# Design review: a nanobody against the tail terminator

The target is the tail terminator protein.

Target sequence: MSTVTLAAQAIAKAALTGVPVSSIVTNDPARFVRITRIGGPRERFLDRARILVECYGSKPSGSPDTGWSETAATTLADAFQAASSGGPWAGLWVTDWSPDSLSDYANPDYPKHARFQFTGTLFVLRS

Starting nanobody, numbered sequentially along the chain: EVQLLESGGGEVQPGGSLRLSCAASGFTFSDYPMSWYRQAPGKQREWVSVIFPTGVAFYAESVKGRFTISRDNAKNTLYLQMSSLRAEDTAVYYCAKRGLYSEGRYGLYWGQGTLVTVKP

Predicted structure:
Amino acid sequence: MSTVTLAAQAIAKAALTGVPVSSIVTNDPARFVRITRIGGPRERFLDRARILVECYGSKPSGSPDTGWSETAATTLADAFQAASSGGPWAGLWVTDWSPDSLSDYANPDYPKHARFQFTGTLFVLRS
Amino acid sequence: EVQLLESGGGEVQPGGSLRLSCAASGFTFSDYPMSWYRQAPGKQREWVSVIFPTGVAFYAESVKGRFTISRDNAKNTLYLQMSSLRAEDTAVYYCAKRGLYSEGRYGLYWGQGTLVTVKP
Repeated sequence: MSTVTLAAQAIAKAALTGVPVSSIVTNDPARFVRITRIGGPRERFLDRARILVECYGSKPSGSPDTGWSETAATTLADAFQAASSGGPWAGLWVTDWSPDSLSDYANPDYPKHARFQFTGTLFVLRS
Repeated sequence: EVQLLESGGGEVQPGGSLRLSCAASGFTFSDYPMSWYRQAPGKQREWVSVIFPTGVAFYAESVKGRFTISRDNAKNTLYLQMSSLRAEDTAVYYCAKRGLYSEGRYGLYWGQGTLVTVKP
């Protein structure tokens, strides 16, 4: 688990009330967010971490909640955009966010959940 | 349909205060982050502040310590309390909400704006 992932989780938790956020999810809660580093160069003083953010949502009926999942993804994208104006995040300073893509893409391992996901680069100062 | 209506702008002396309001309708207000932007004459529109559903708020460096964003989810209203105003704060202030991909809108919904003029 990278320290940039911890900063991204802190940002997400600041933006969403009562939603589990982690890189590993157990027990399949009705609403959760998974954040994974998927690449990006780590330079001596700047980490340009490419991350994947997945917003999973299900209704009490056990069916996918695309409305919540999309709203959560949009909210988290706004939070990453604003993150350089706050901080530190898990002890790290975020200097920028560069968005990449957003998609509605079901995960067959979570048949009761909708998934809206996005990627982007979180620019983090290394100390 | 998303509607955002700003009010509370006006003229003020340097060092003065104003409170802006934004009445919102057409969406579940409490589910979304809400933002203020501003556009000074001859300049590009710039982000000022955002408040998330958690109540957590962020500010542009130029306004930190002087502006406070807040929301009243029961009244579907966004606020911006401005204090220690400076001439460079003169701008049209806009309330904003991000559109959803499923709505076919990827940019921001804007109100019509409210003018704040800080006399030199």

Nothing here was tested in an assay; all structures and effects on binding are a model's predictions.

## 1. Phenylalanine 52 to isoleucine

This mutation renders the binder far less potent in predicted binding than the starting design. Phe52, in CDR2, rests against the target's helical residues Ala15, Thr75, Asp78 and Ala79. With isoleucine, no reliable binding pose emerges, which suggests that a smaller, branched side chain cannot replace the broad ring.

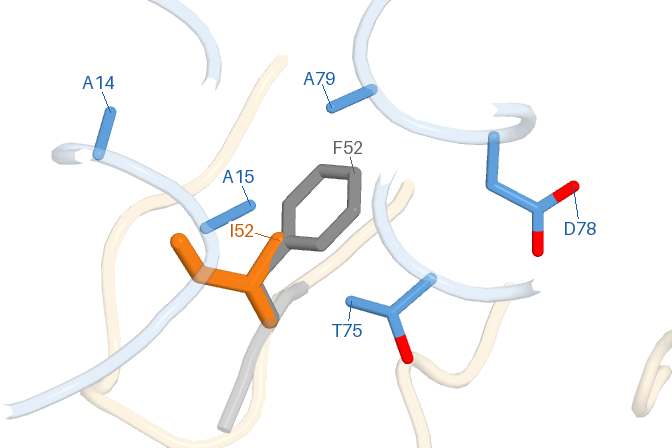
Phenylalanine 52 (gray) to isoleucine (orange), laid onto the earlier pose, with target Ala14, Ala15, Thr75, Asp78 and Ala79 in blue. In every panel, a dashed line is a polar contact in that particular model; the text goes by what most predictions agree on, which may be fewer bonds.

## 2. Threonine 54 to phenylalanine

Phenylalanine here seems to diminish predicted affinity sharply. Thr54 in CDR2 hydrogen-bonds to the backbone of target Ala14 and lies along Ala14 through Thr17. The variant cannot be placed with confidence, plausibly because phenylalanine removes the hydroxyl and adds bulk at a close-fitting site.

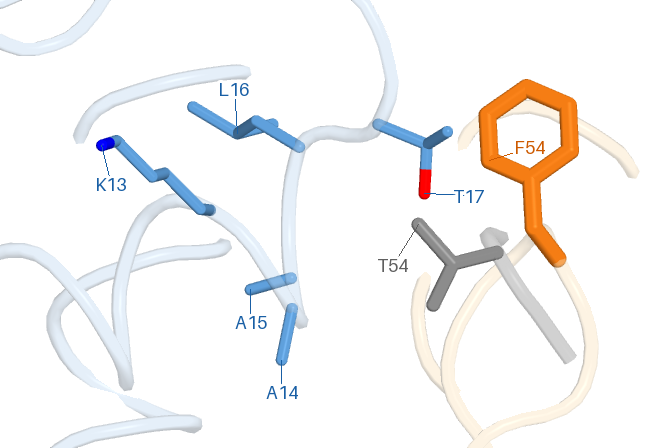
Threonine 54 to phenylalanine, beside target Lys13 through Thr17.

## 3. Tyrosine 32 to phenylalanine and serine 102 to aspartate

With both mutations in place, the binder is predicted to fall far below the best design so far, still the starting sequence. Tyr32 in CDR1 touches target Thr71, while Ser102 in CDR3 hydrogen-bonds to target Glu70 through both backbone and side chain. The variant has no dependable pose. Aspartate may repel Glu70, but its effect cannot be separated from the loss of the tyrosine hydroxyl.

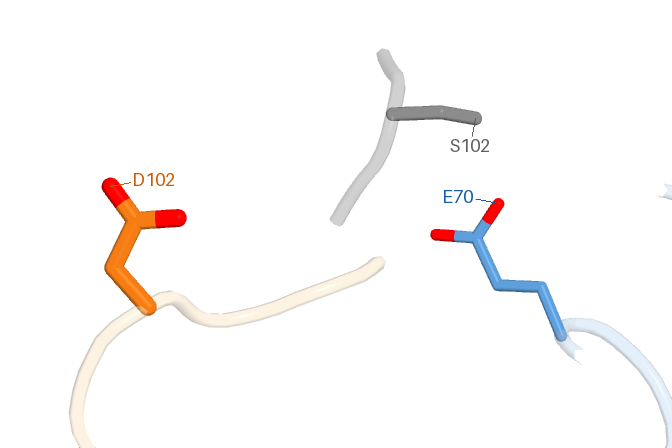
Serine 102 to aspartate, laid onto the earlier pose near target Glu70.

## 4. Threonine 54 to asparagine

Asparagine makes the binder less potent in predicted binding. The pose is uncertain, so threonine's bond to the target's Ala14 backbone may not survive. The setback is smaller than with phenylalanine, suggesting that a modest polar group is less disruptive, though polarity alone does not reproduce threonine's fit.

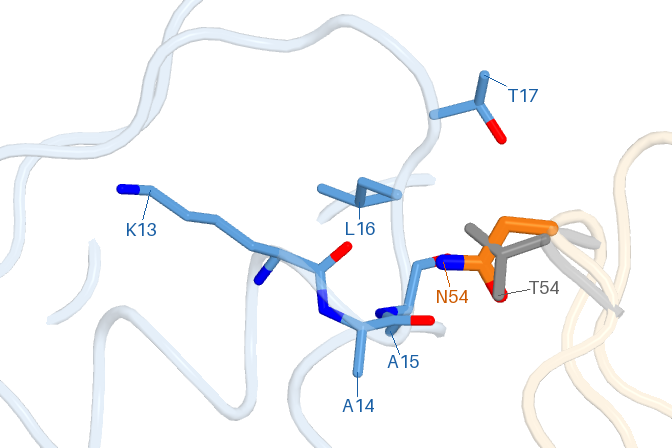
Threonine 54 to asparagine, laid onto the earlier pose beside target Lys13 through Thr17.

## 5. Leucine 100 to glycine

This mutation appears to reduce modelled affinity greatly. Leu100 in CDR3 leans on Glu70 and Thr74 of a target helix, and the glycine variant finds no convincing placement. Removing the side chain gives up that packing and may also loosen the loop.

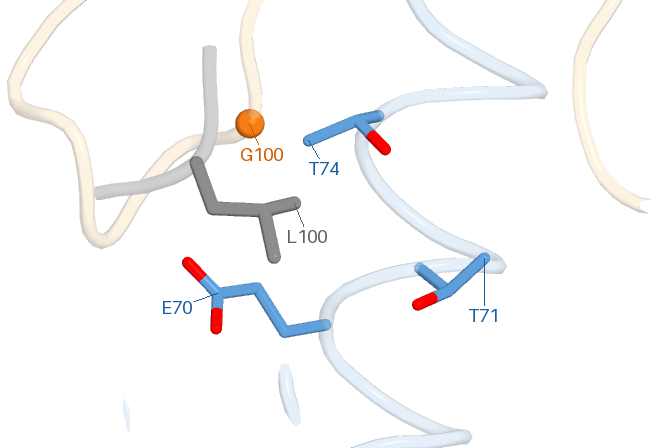
Leucine 100 to glycine, with target Glu70, Thr71 and Thr74.

## 6. Phenylalanine 52 to alanine

With alanine in place, the binder is expected to underperform the best design so far by a wide margin. No trustworthy pose remains. A methyl group probably cannot bridge target Ala15 and the helical surface around Asp78 as the ring does; as with isoleucine, being hydrophobic seems insufficient.

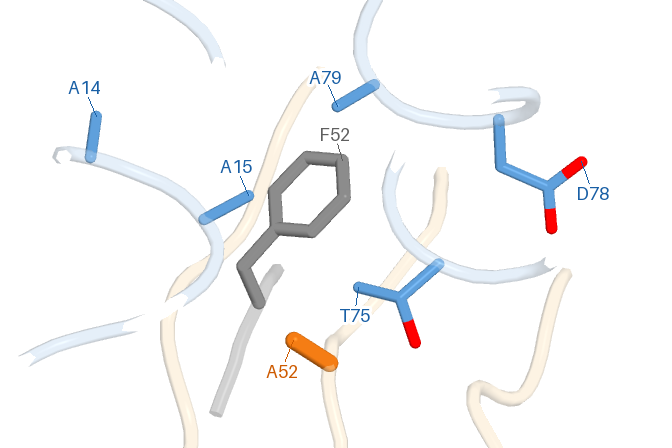
Phenylalanine 52 to alanine, with target Ala14, Ala15, Thr75, Asp78 and Ala79.

## 7. Phenylalanine 58 to tryptophan

Tryptophan renders the nanobody a weaker predicted binder. Phe58 in CDR2 sits against target Ala82, Ser85 and Trp89. The larger indole may crowd this patch, although the variant's placement is too uncertain to show a clash.

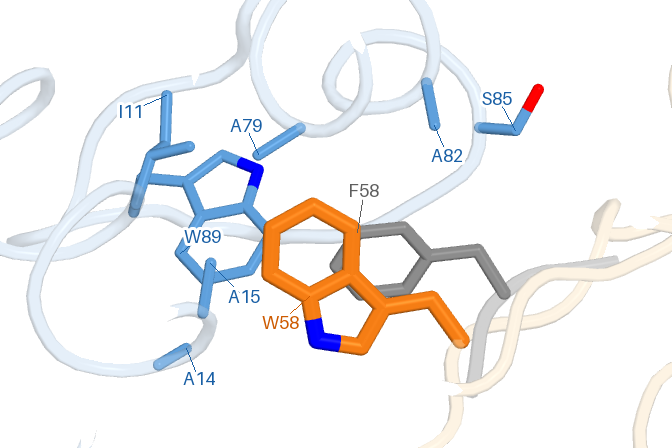
Phenylalanine 58 to tryptophan, with target residues including Ala82, Ser85 and Trp89.

## 8. Tyrosine 101 to isoleucine and serine 102 to proline

Together these CDR3 mutations seem to cut computed affinity severely. Both original residues make backbone hydrogen bonds to target Glu70, and Tyr101 also meets the target's Leu102. The variant lacks a credible pose. Proline has neither serine's backbone NH nor its hydroxyl, a plausible cause, but losing the tyrosine ring could also contribute.

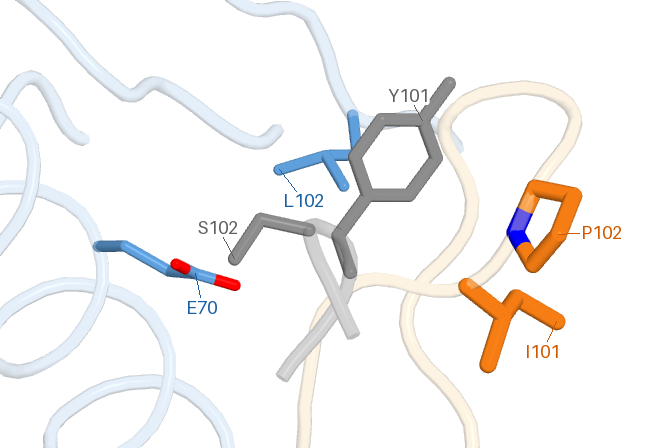
Tyrosine 101 to isoleucine and serine 102 to proline, with target Glu70 and Leu102.

## 9. Valine 50 to aspartate and threonine 54 to tyrosine

With this CDR2 pair in place, predicted binding trails the best design so far badly. Val50 only grazes target Ala82, whereas Thr54 bonds to the target's Ala14 backbone. The new contacts cannot be reliably assigned. Tyrosine may be too bulky, as phenylalanine seems to be, and aspartate may bury a charge; either could account for the loss.

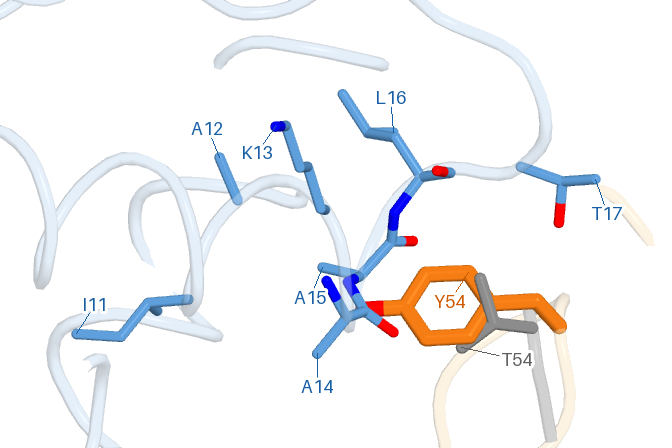
Threonine 54 to tyrosine, laid onto the earlier pose beside target Ile11 through Thr17.

## 10. Aspartate 31 to leucine

This mutation leaves the binder neither more nor less potent in predicted binding. Either residue at this CDR1 position only brushes target Thr71 and Thr75, which may explain the tolerance. Framework Trp47 loses its contact with target Ser85 at no evident cost. The starting design stays.

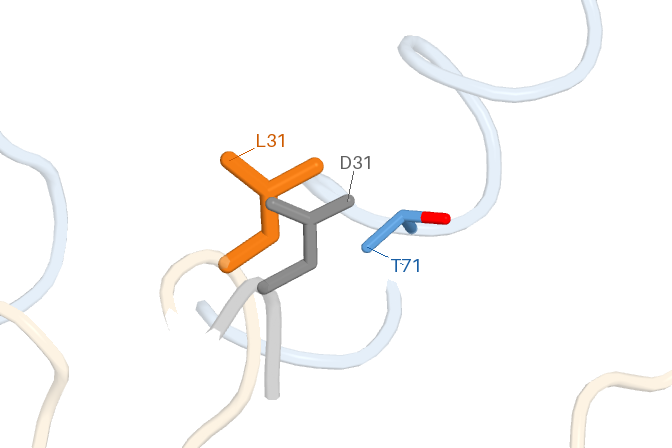
Aspartate 31 to leucine, near target Thr71.

## 11. Tyrosine 32 to glycine and proline 33 to serine

These CDR1 mutations seem to enhance predicted affinity. Originally, Tyr32 rests on target Thr71, and Pro33 on target Thr75 and Asp78. Gly32 makes little contact, but Ser33 hydrogen-bonds to Asp78, and the binder's Pro53 now settles against Thr75. The new bond and a reshaped loop may outweigh the lost packing, though neither mutation can be credited alone. Both are carried forward.

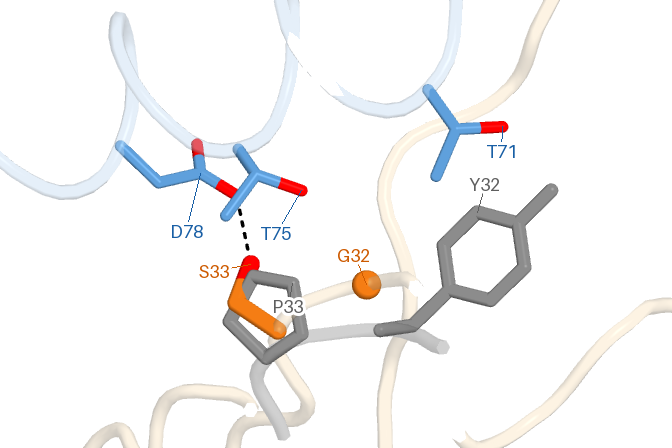
Tyrosine 32 to glycine and proline 33 to serine, with target Thr71, Thr75 and Asp78.

## 12. Phenylalanine 52 to isoleucine, with the revised CDR1

With isoleucine in place, the binder is predicted to underperform the new best design so far heavily. As in variant 1, replacing the ring that spans target Ala15, Thr75, Asp78 and Ala79 leaves no well-defined pose. The revised CDR1 apparently does not relieve the need for Phe52, which stays.

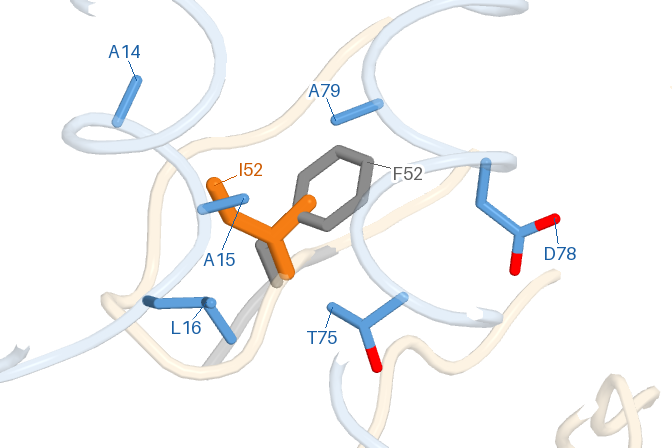
Phenylalanine 52 to isoleucine, laid onto the earlier pose among target residues including Ala15, Thr75, Asp78 and Ala79.

## 13. Phenylalanine 58 to histidine

Histidine leaves predicted binding about as potent as before. It keeps phenylalanine's contacts with target Ala82, Ser85 and Trp89, loses the one with Gly86 seen in this background, and hydrogen-bonds to the Ala82 backbone. The bond may just offset the cost of burying a more polar ring. The mutation is not kept.

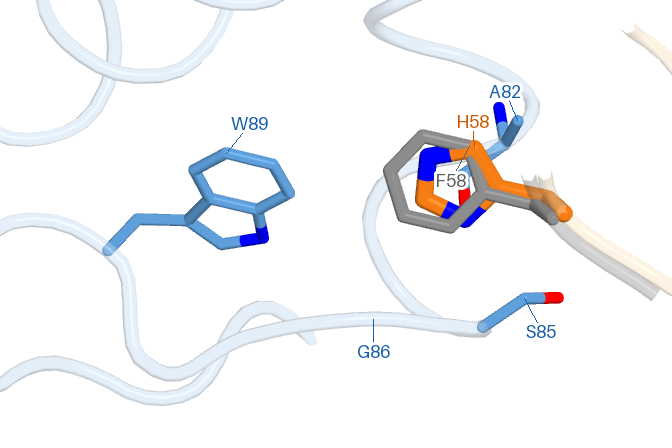
Phenylalanine 58 to histidine, with target Ala82, Ser85, Gly86 and Trp89.

## 14. Tyrosine 59 to tryptophan

This mutation seems to leave computed affinity intact. Both rings at this CDR2 position merely skim target Ser85, so the extra bulk probably has little to engage. The binder's Asp31 gains a contact with target Trp68 without apparent benefit. Tyr59 is retained.

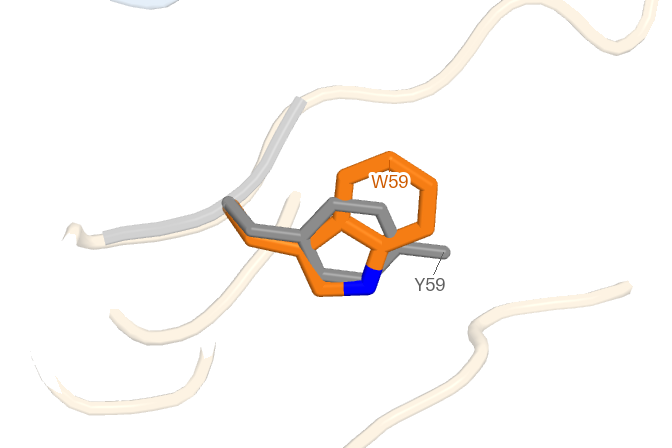
Tyrosine 59 to tryptophan, with no target residue close enough to be drawn.

## 15. Leucine 108 to tyrosine

With tyrosine in place, the binder is predicted to outperform the best design so far. Leu108 in CDR3 has no consistent contact with the target, whereas Tyr108 hydrogen-bonds to target Asp78, probably because its longer side chain brings a hydroxyl within reach. The binder's Ser33 also gains packing against Asp78 and a backbone hydrogen bond to target Thr75. The mutation is carried forward.

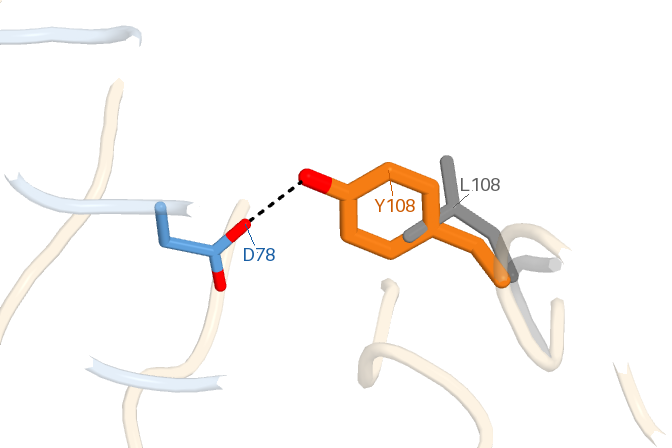
Leucine 108 to tyrosine, with target Asp78.

## 16. Phenylalanine 58 to leucine

Leucine renders the binder more potent in predicted binding. It still meets target Ala82 and Trp89 but gives up Ser85 and Gly86, and the binder's Phe52 loses contact with target Thr75. These losses do not explain the gain. A compact side chain may simply fit more easily, consistent with histidine being tolerated and tryptophan faring worse. Leu58 is carried forward.

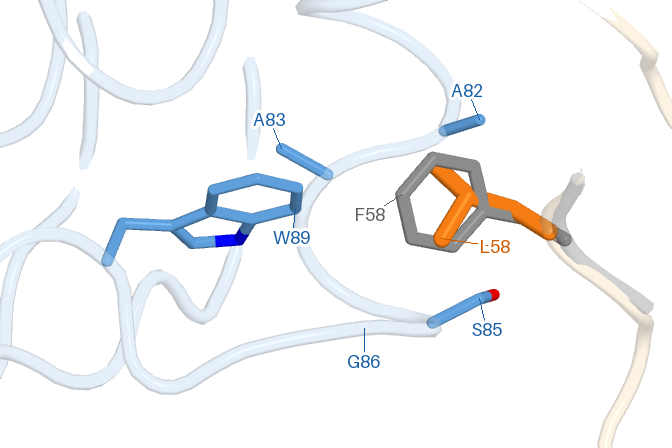
Phenylalanine 58 to leucine, with target Ala82, Ala83, Ser85, Gly86 and Trp89.

## 17. Proline 53 to valine and serine 102 to aspartate

This pair seems to diminish modelled affinity steeply. In CDR2, Val53 loses proline's packing against target Thr75 and only skirts target Ala15 through Thr17. In CDR3, Asp102 makes no lasting contact, so serine's hydrogen bonds to target Glu70 disappear, as does the backbone bond from binder Tyr101. Charge repulsion would fit both this result and variant 3, but aspartate is never tested alone. Neither mutation is kept.

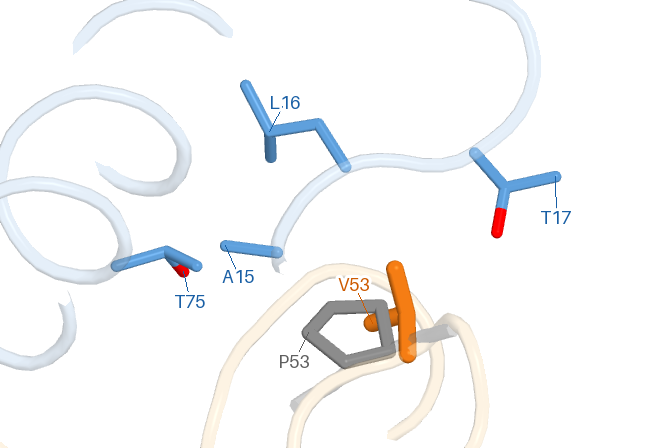
Proline 53 to valine, with target Ala15, Leu16, Thr17 and Thr75.

## The best design and what the target wants

Variant 16 is the best overall, with far better predicted binding than the start. It combines tyrosine 32 to glycine, proline 33 to serine, phenylalanine 58 to leucine and leucine 108 to tyrosine.

Final sequence: EVQLLESGGGEVQPGGSLRLSCAASGFTFSDGSMSWYRQAPGKQREWVSVIFPTGVALYAESVKGRFTISRDNAKNTLYLQMSSLRAEDTAVYYCAKRGLYSEGRYGYYWGQGTLVTVKP

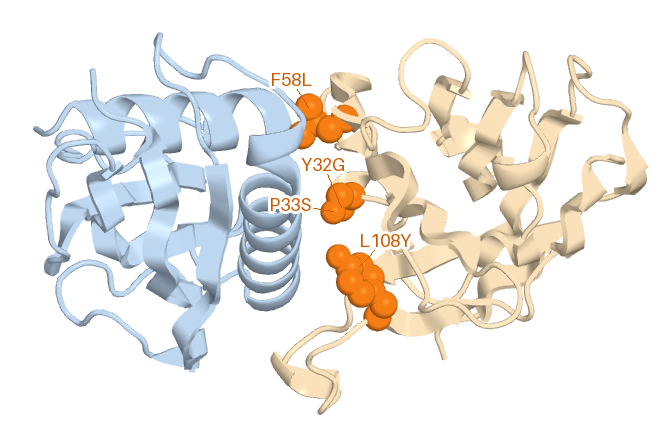
The final complex, with the target pale blue, the binder pale orange and side chains that differ from the start as orange spheres.

The predictions favor hydrogen-bond donors around the target's acidic residues. Target Asp78 accepts bonds from binder Ser33 and Tyr108 and forms a salt bridge with binder Arg98. Target Glu70 is held by binder Ser102 and the Tyr101 backbone, with Leu100 packed alongside. The binder's Trp47, Val56 and Lys64 also make contact but, like Arg98, are never varied.

In CDR2, the predictions favor a close match of shape: phenylalanine's ring at 52, a small, hydrogen-bonding threonine at 54, and a compact hydrophobic leucine at 58. Peripheral binder positions 31 and 59 tolerate the mutations tried. The predictions argue against shrinking Phe52, stripping the Leu100 side chain, or enlarging residues 54 and 58. On the weaker evidence of paired mutations, they also favor keeping Pro53 and avoiding aspartate or proline at binder position 102, opposite target Glu70.